Mutating an antibody Fv against a putative pyridoxamine 5'-phosphate oxidase-related protein

The target was a bacterial putative FMN-binding protein related to pyridoxamine 5'-phosphate oxidase, or possibly one domain of it.

Target sequence: MDLTDALTWAAKRKHGVLITIRSDGRPQSSDIVYGIRDGLFEISVTNGRAKTANMRRDPRVVLHLTDPATWSYVSFDARAELSESTKRAGDATSDLMVDYYAAVAGEPHPDLGEYRQAMADEGRLLVRLTPTGAVGQVH

Starting Fv, numbered sequentially along each chain: VH: QVQLQQSGSEMARPGASVKLPCKASGDKNTEAVDHWVKQRHGHGPEWIGNIWFLTGDTNYAEKFKNKVTLTVDRSSRTVYMHLSRLTSEDSAVYYCTRLLLEDYENYWGQGTSLTVSS VL: DILMTQTPLSLPVSLGDQASISCRSSQNLVGIDGNTQLEWYLQRPGQSPKLLIYKVSNRYSGVPDRFSGSGSGTDFTLKISRVEAEDLGIYYCFQSTFLPMTFGGGTKLEIK

A model of the two together, with the target as the first chain:
Amino acid sequence: MDLTDALTWAAKRKHGVLITIRSDGRPQSSDIVYGIRDGLFEISVTNGRAKTANMRRDPRVVLHLTDPATWSYVSFDARAELSESTKRAGDATSDLMVDYYAAVAGEPHPDLGEYRQAMADEGRLLVRLTPTGAVGQVH
Amino acid sequence: QVQLQQSGSEMARPGASVKLPCKASGDKNTEAVDHWVKQRHGHGPEWIGNIWFLTGDTNYAEKFKNKVTLTVDRSSRTVYMHLSRLTSEDSAVYYCTRLLLEDYENYWGQGTSLTVSS
Amino acid sequence: DILMTQTPLSLPVSLGDQASISCRSSQNLVGIDGNTQLEWYLQRPGQSPKLLIYKVSNRYSGVPDRFSGSGSGTDFTLKISRVEAEDLGIYYCFQSTFLPMTFGGGTKLEIK
């Protein structure tokens, strides 16, 4: 499937299943919310989660998108790159998380100070997925 | 800790509409999914639909697609369930429940008792 | 829609007994991602449901270890090793693998 066409289709959606590789080689799936900026998928994860540890160890992932209403799906091969965790409200990662929220919600967070502090409290970080290929069927 | 605050009781007449709030405390919203559940007295719970808090995207059970609309007001951290064309069959307790998928945390509101009568 | 059938509908027990509740789905609940989103809830009289078990067998935070879940495919079981008074109420299974999400009809756990 043409990657540009796949990304155009994906840009109309916000939800997917992220597949990461466990240390024993088994896949682990997670429901995620994503944004797309500059042809890259962006997702928010917490530092202490299994999917985060999996991507640090092995950055190869699959992002699977389904639209049952149209009998459509696209599966992306991608490589993950992780930001630093948010350590303090106002750090560089908190800026990334503010931008991520605005991209996904379509509007800025109503209280940026509270949001930045929550990102620090949760140890949130941004993952960017660089798509390298796509397979699927869209209608 | 997330707490879901619902109104305790609502009364309405047949044919009217009602808007039931579910206000979430805290700011754990990035992967929050808010479900709504109907439970008539003496019956089991019934899934109505859900809304993703961050994106506003919704899913509905077919039975409720023409009865219910879910909306989110992110500034007030409130999800609303709008019920239209009320009948006595809509009299029930309505729960909102939040699932935080990252940590698998689950919270329930106390429920709103809706009574539809003449 | 996926039908969730619970048995028994009523389960009278004595305190300290072992209890076992069955939930059967009309379709295999393994999703595309390999996960089975099967949950168990307890609803005590006058209260909202409380999550006990998620993803078939994982105990929710704060749930006593006398509760255990098992099963796969279409057949799932909740077990209580020693029933206590606080365990009385109605138990529901719930699937969220497929839309629309559906509850079982309930099993009432009650004292003889």

All structures and binding effects described here came from computation, and none is an experimental observation.

The first mutant, combining heavy-chain Asp27→Asn, Thr55→Val and Asp57→His, was a poorer predicted binder than the starting design, which remained the baseline. Asp27 had hydrogen-bonded to target His109, while Thr55 and Asp57 in CDR-H2 had both hydrogen-bonded to target His15. Valine has threonine's shape without its hydroxyl, so weaker polar contact with His15 may have contributed, but the mutant could not be placed reliably on the target.

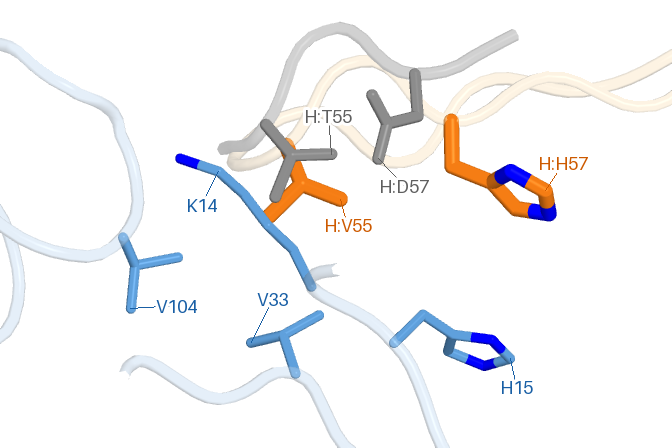
Heavy-chain Thr55→Val and Asp57→His near target Lys14 and His15, with old side chains in gray, new ones in orange and target residues in blue. Here and below, any dashes link polar atoms that lie close in one sampled model; the description keeps to bonds found in a majority of the models.

Heavy-chain Lys28→His, Glu31→Pro and Leu54→Val together were computed to be strongly unfavorable. Lys28 and Glu31 had only grazed the target, whereas Leu54 had packed against helical target residues Tyr101 and Val104. The shorter valine may have fallen short of that patch, or proline may have distorted CDR-H1. With no dependable binding pose, both explanations remained guesses.

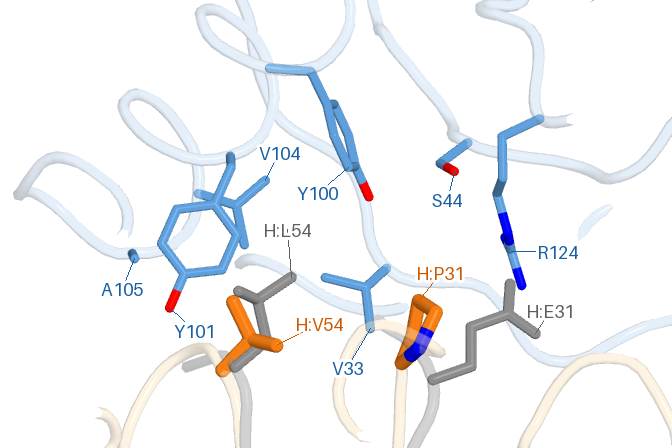
Heavy-chain Leu54→Val and Glu31→Pro with target Val33, Ser44, Tyr101, Val104 and Arg124.

With heavy-chain Asp27→Thr and Leu54→Glu, the Fv was expected to be a much weaker binder, and its position was again uncertain. Glutamate put a charge where leucine had covered target Tyr101 and Val104. Burying a carboxylate against nonpolar groups is costly, although disturbing Asp27's bond to target His109 could also have mattered.

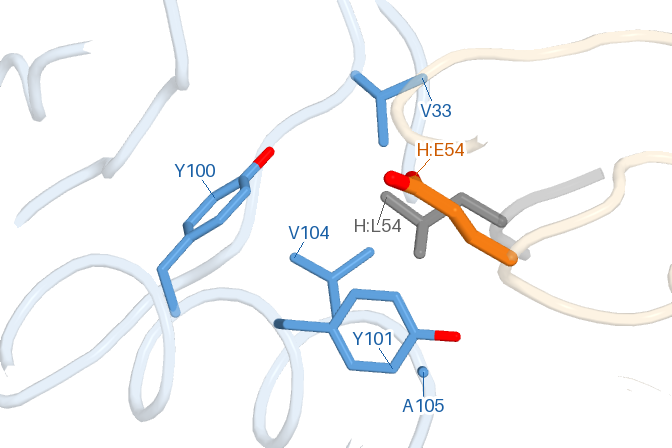
Heavy-chain Leu54→Glu beside target Tyr101, Val104 and Ala105.

Light-chain Val30→Leu and Ile32→Ser, both in CDR-L1, were predicted to be helpful, and this mutant became the baseline. Position 30 had no lasting target contact with either side chain. Ile32 had rested against target His64, and serine hydrogen-bonded to it instead. A small hydroxyl partner plausibly suited the polar imidazole ring, though an indirect effect of Leu30 was not excluded.

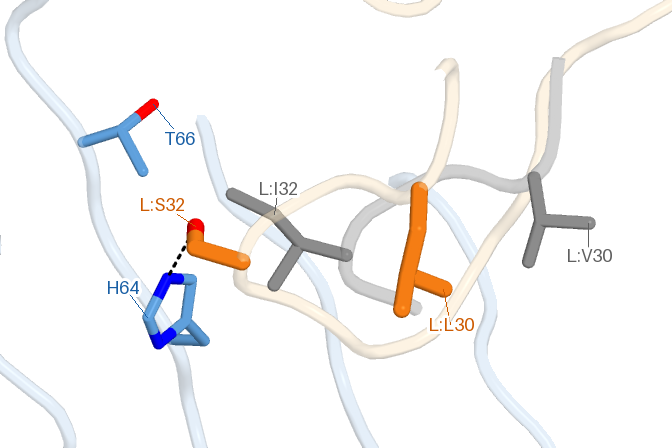
Light-chain Ile32→Ser and Val30→Leu with target His64 and Thr66.

Heavy-chain Glu105→Gln with light-chain Asn35→Tyr was predicted to be harmless but no improvement, so the baseline stayed. Position 105 remained out of contact. Tyrosine exchanged Asn35's hydrogen bond to target Ser29 for packing against target Ile19 and Ser29, and light-chain Lys55 gained a bond to that serine. These and other gains and losses apparently balanced.

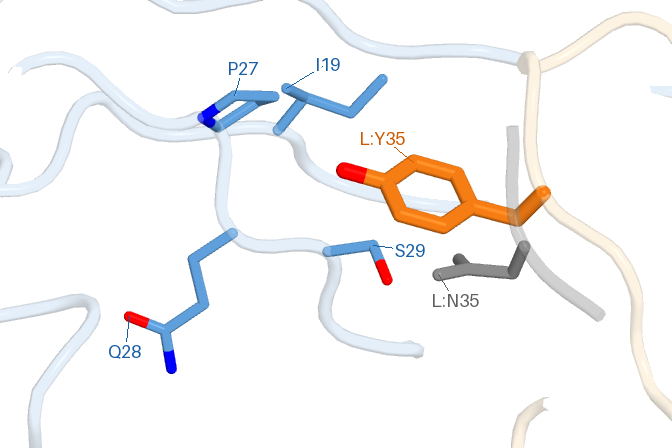
Light-chain Asn35→Tyr near target Ile19 and Ser29.

The single mutation heavy-chain Thr30→Pro gave a better predicted binder and was carried forward. Threonine had packed against target Tyr101, yet proline made no persistent contact. A close approach between the negative charges of heavy-chain Asp27 and target Glu114 disappeared, but it had also done so in the preceding mutant without net benefit. Proline restricts the backbone, so it may have helped by holding CDR-H1 in a suitable shape.

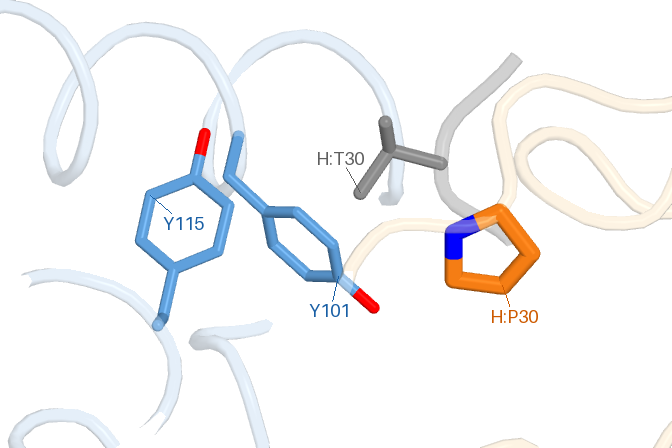
Heavy-chain Thr30→Pro with target Tyr101 and Tyr115.

Pairing heavy-chain Thr55→Asp with light-chain Asn35→Met was predicted to be very harmful, and no trustworthy pose emerged. Thr55 had packed against target Lys14, and Asn35 had hydrogen-bonded to target Ser29. Since tyrosine had been tolerated at position 35, losing that bond seemed an insufficient explanation. Aspartate may have fitted poorly at position 55 despite the nearby lysine, but the two effects were not separated.

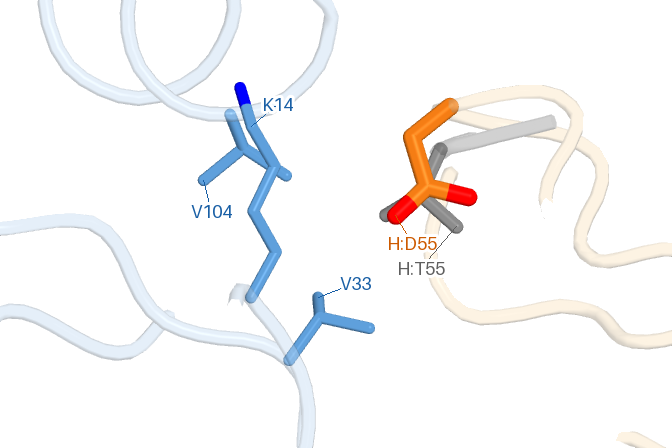
Heavy-chain Thr55→Asp, laid onto the baseline pose, near target Lys14, Val33 and Val104.

A far poorer predicted binder resulted from heavy-chain Trp52→Val and Glu102→Asp. Trp52 had covered target His15 and Val33. Glu102 in CDR-H3 had formed hydrogen bonds to target Thr46, including its backbone, and salt bridges to target Arg49, Lys51 and Arg124. The mutant had no reliable pose, but valine offers much less surface than tryptophan, and aspartate, one carbon shorter than glutamate, may have been unable to reach that network.

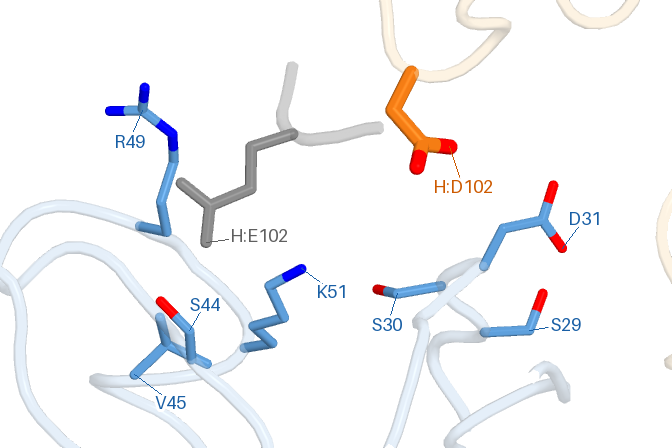
Heavy-chain Glu102→Asp, laid onto the baseline pose, among target Ser44, Val45, Arg49 and Lys51.

Heavy-chain Asp103→Thr and light-chain Asp33→Ser were computed to be favorable, and both entered the baseline. Thr103 packed against target Arg49 where aspartate had formed a salt bridge, and Ser33 preserved packing on target Val17. Elsewhere, heavy-chain Asn29 gained a hydrogen bond to target Glu122. Light-chain Asp33 had lain near target Asp31 in the starting design, so removing its charge may have eased repulsion. The salt bridge from position 103 was dispensable in this combination.

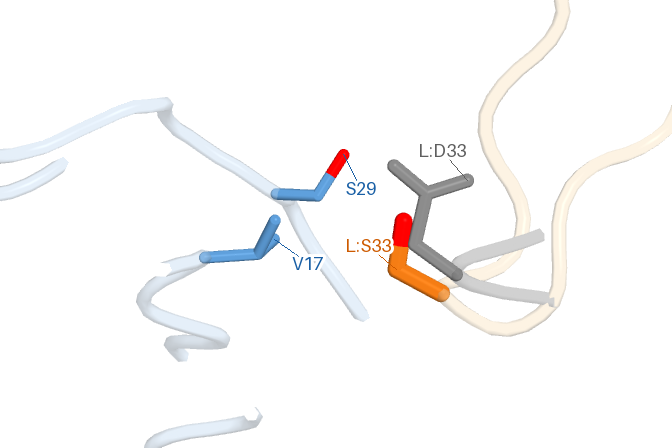
Light-chain Asp33→Ser beside target Val17 and Ser29.

The mutant with heavy-chain Asn29→Ser and Phe53→Tyr plus light-chain Asn35→Thr was expected to be a stronger binder, and it replaced the baseline. Ser29 kept the hydrogen bond to target Glu122 while packing against target Tyr115 instead of Met119. Position 53 stayed out of contact, and light-chain position 35 only brushed target Ser29 before and after. Heavy-chain Arg74 also gained packing on target Glu107. The smaller serine may have settled better against the helix, though its contribution was not isolated.

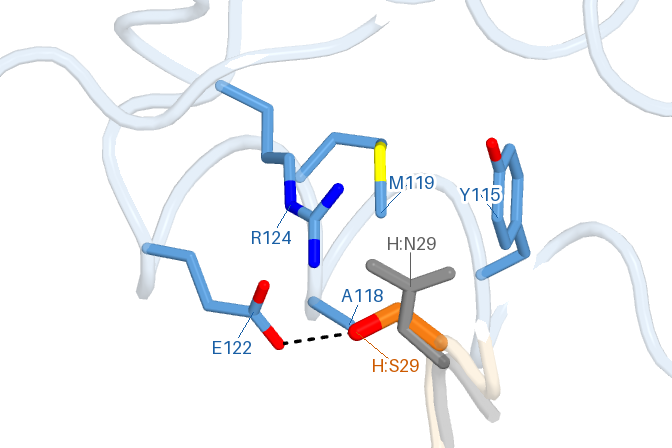
Heavy-chain Asn29→Ser with target Tyr115, Met119 and Glu122.

Predicted binding was essentially unchanged by heavy-chain Asn106→Glu with light-chain Gln37→Asn, and neither was kept. Position 106 did not engage the target. Shortening Gln37 removed only a glancing contact with target Asp31, which presumably had contributed little.

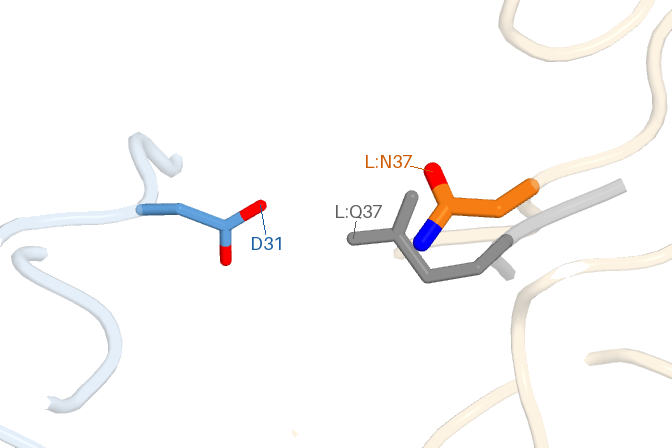
Light-chain Gln37→Asn near target Asp31.

Heavy-chain Asn106→Glu, this time with light-chain Met101→Phe, was again predicted to be neutral and was not retained. Neither position made sustained contact before or after. New packing between heavy-chain Glu31 and target Val33 brought no evident advantage.

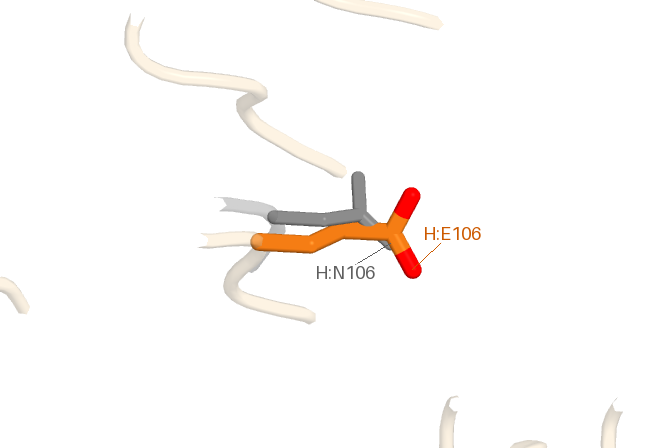
Heavy-chain Asn106→Glu, with no target residue close enough to be drawn.

Heavy-chain Glu105→Asp and light-chain Tyr60→His were predicted to be harmless, leaving the baseline in place. Both positions lay outside the contact surface. Heavy-chain Asp57 stopped packing against target His15, which suggested that this particular contact was not critical.

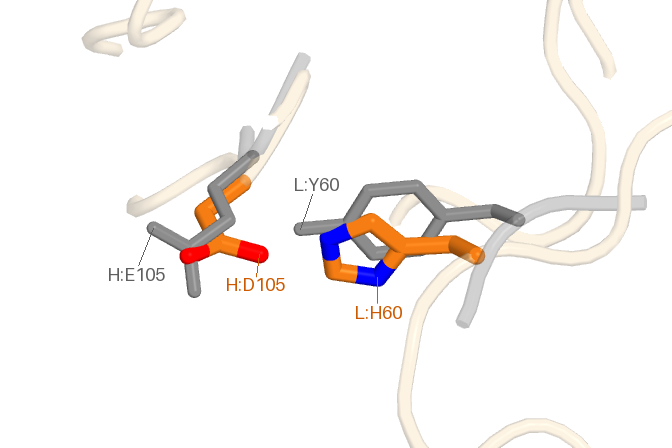
Heavy-chain Glu105→Asp and light-chain Tyr60→His, with no target residue near enough to be drawn.

Combining heavy-chain Leu54→Ile with light-chain Thr35→Leu gave a poorer predicted binder. Isoleucine touched the same target residues as leucine, Tyr101, Val104 and Ala105, and position 35 still only skimmed target Ser29. Heavy-chain Arg74 lost its packing on target Glu107. The contacts explained little, although isoleucine branches closer to the backbone and may have fitted less comfortably.

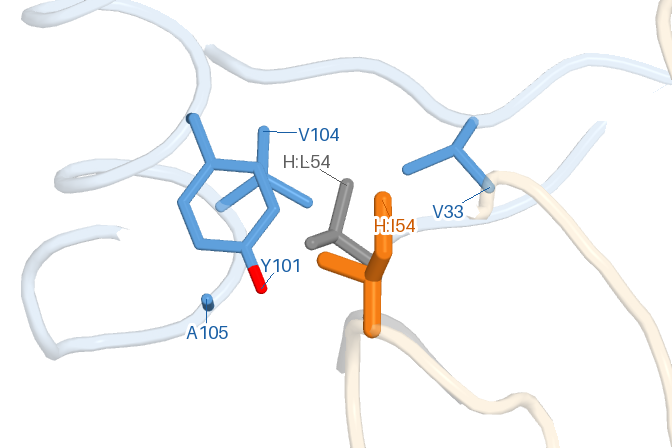
Heavy-chain Leu54→Ile against target Tyr101, Val104 and Ala105.

Heavy-chain Glu31→Arg with light-chain Gln37→Glu was computed to be highly unfavorable. In the baseline, Glu31 had hydrogen-bonded to target Ser44 and formed a salt bridge with target Arg124. Arginine instead paired with target Asp31 and packed against target Val33, while light-chain Glu37 lost glutamine's faint contact with that aspartate. The pose shifted, and despite some new contacts, heavy-chain Lys28 and Ser29 lost their hydrogen bonds to target His109 and Glu122. The new salt bridge apparently could not pay for the disruption, and repulsion between Glu37 and the target aspartate may have added to it.

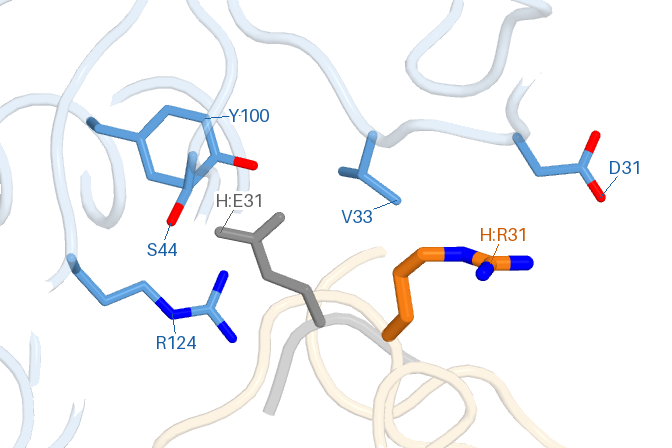
Heavy-chain Glu31→Arg among target Asp31, Val33, Ser44 and Arg124.

The Fv carrying heavy-chain Trp52→Leu and Asp57→Tyr was expected to be a weaker binder. Leucine retained tryptophan's contacts with target His15 and Val33 and added target Lys14. Tyr57 left His15 and only grazed target Lys12 and Arg13. Because the Asp57 contact had been lost before without penalty, the missing broad indole ring was a plausible cause, though the bulk of tyrosine could also have hurt.

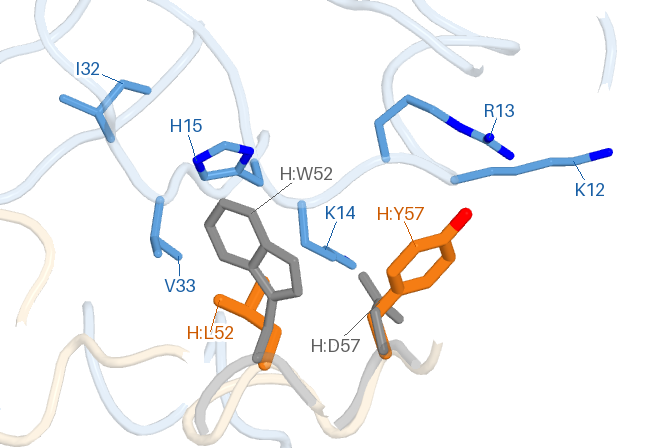
Heavy-chain Trp52→Leu and Asp57→Tyr with target Lys12, Arg13, Lys14, His15 and Val33.

Heavy-chain Leu101→Ser and light-chain Ser33→Glu were predicted to be severely harmful. Leu101 had packed across target strand residues Asp31, Ile32 and Val33, whereas serine barely reached Asp31. Light-chain Glu33 kept contact with target His64 but lost target Val17, and heavy-chain Glu31 lost its bond to target Ser44. Removing nonpolar bulk and restoring a negative charge at light-chain position 33 could both have contributed.

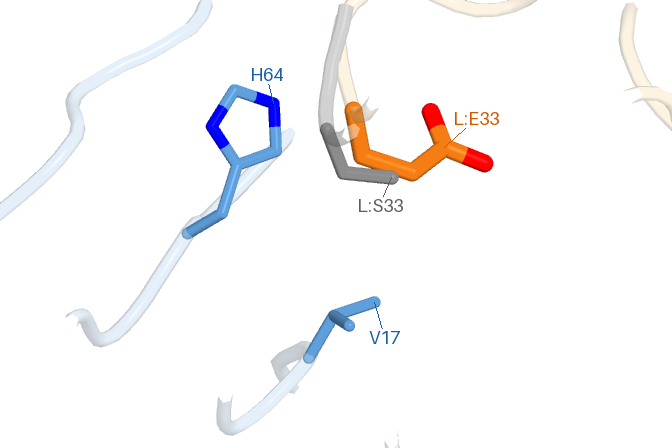
Light-chain Ser33→Glu beside target Val17 and His64.

The best design overall was therefore the baseline established by the tenth mutant, a far better predicted binder than the start, with a confidently modelled interface. It carried heavy-chain Asn29→Ser, Thr30→Pro, Phe53→Tyr and Asp103→Thr, and light-chain Val30→Leu, Ile32→Ser, Asp33→Ser and Asn35→Thr.

Final sequence: VH: QVQLQQSGSEMARPGASVKLPCKASGDKSPEAVDHWVKQRHGHGPEWIGNIWYLTGDTNYAEKFKNKVTLTVDRSSRTVYMHLSRLTSEDSAVYYCTRLLLETYENYWGQGTSLTVSS VL: DILMTQTPLSLPVSLGDQASISCRSSQNLLGSSGTTQLEWYLQRPGQSPKLLIYKVSNRYSGVPDRFSGSGSGTDFTLKISRVEAEDLGIYYCFQSTFLPMTFGGGTKLEIK

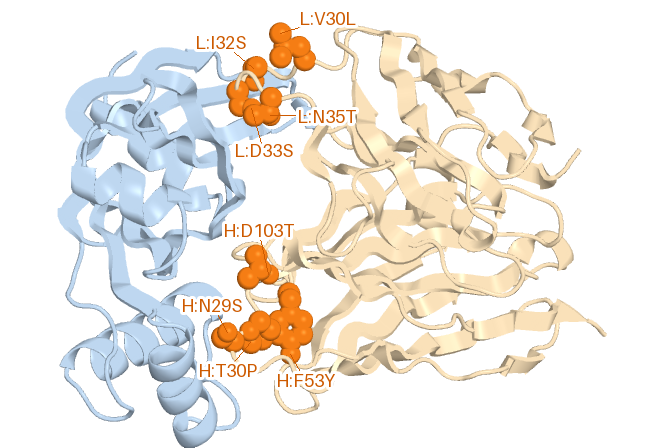
The whole final complex, with the target in pale blue, the binder in pale orange and side chains that differ from the start as orange spheres.

For this target, the predictions favored large nonpolar side chains at three heavy-chain positions: Trp52 on target His15 and Val33, Leu54 on target Tyr101, Val104 and Ala105, and Leu101 across target residues 31 to 33. They also favored two heavy-chain glutamates, Glu102 reaching target Thr46, Arg49 and Lys51, and Glu31 reaching target Ser44 and Arg124. Heavy-chain framework residues Arg74 and Arg77 paired with target Glu107 and Glu114, though neither was varied.

Around these anchors, the predictions favored small, uncharged polar residues: heavy-chain Ser29 toward target Glu122, heavy-chain Thr55 against target Lys14, and light-chain Ser32 and Ser33 at target His64 and Val17. Proline at heavy-chain position 30 was the only substitution shown to be favorable on its own, so the other preferences were inferred from combinations. The changes to avoid, on these predictions, were shrinking or reshaping the nonpolar anchors, shortening heavy-chain Glu102, reversing the charge of heavy-chain Glu31, and placing acidic residues at heavy-chain positions 54 and 55 or light-chain position 33.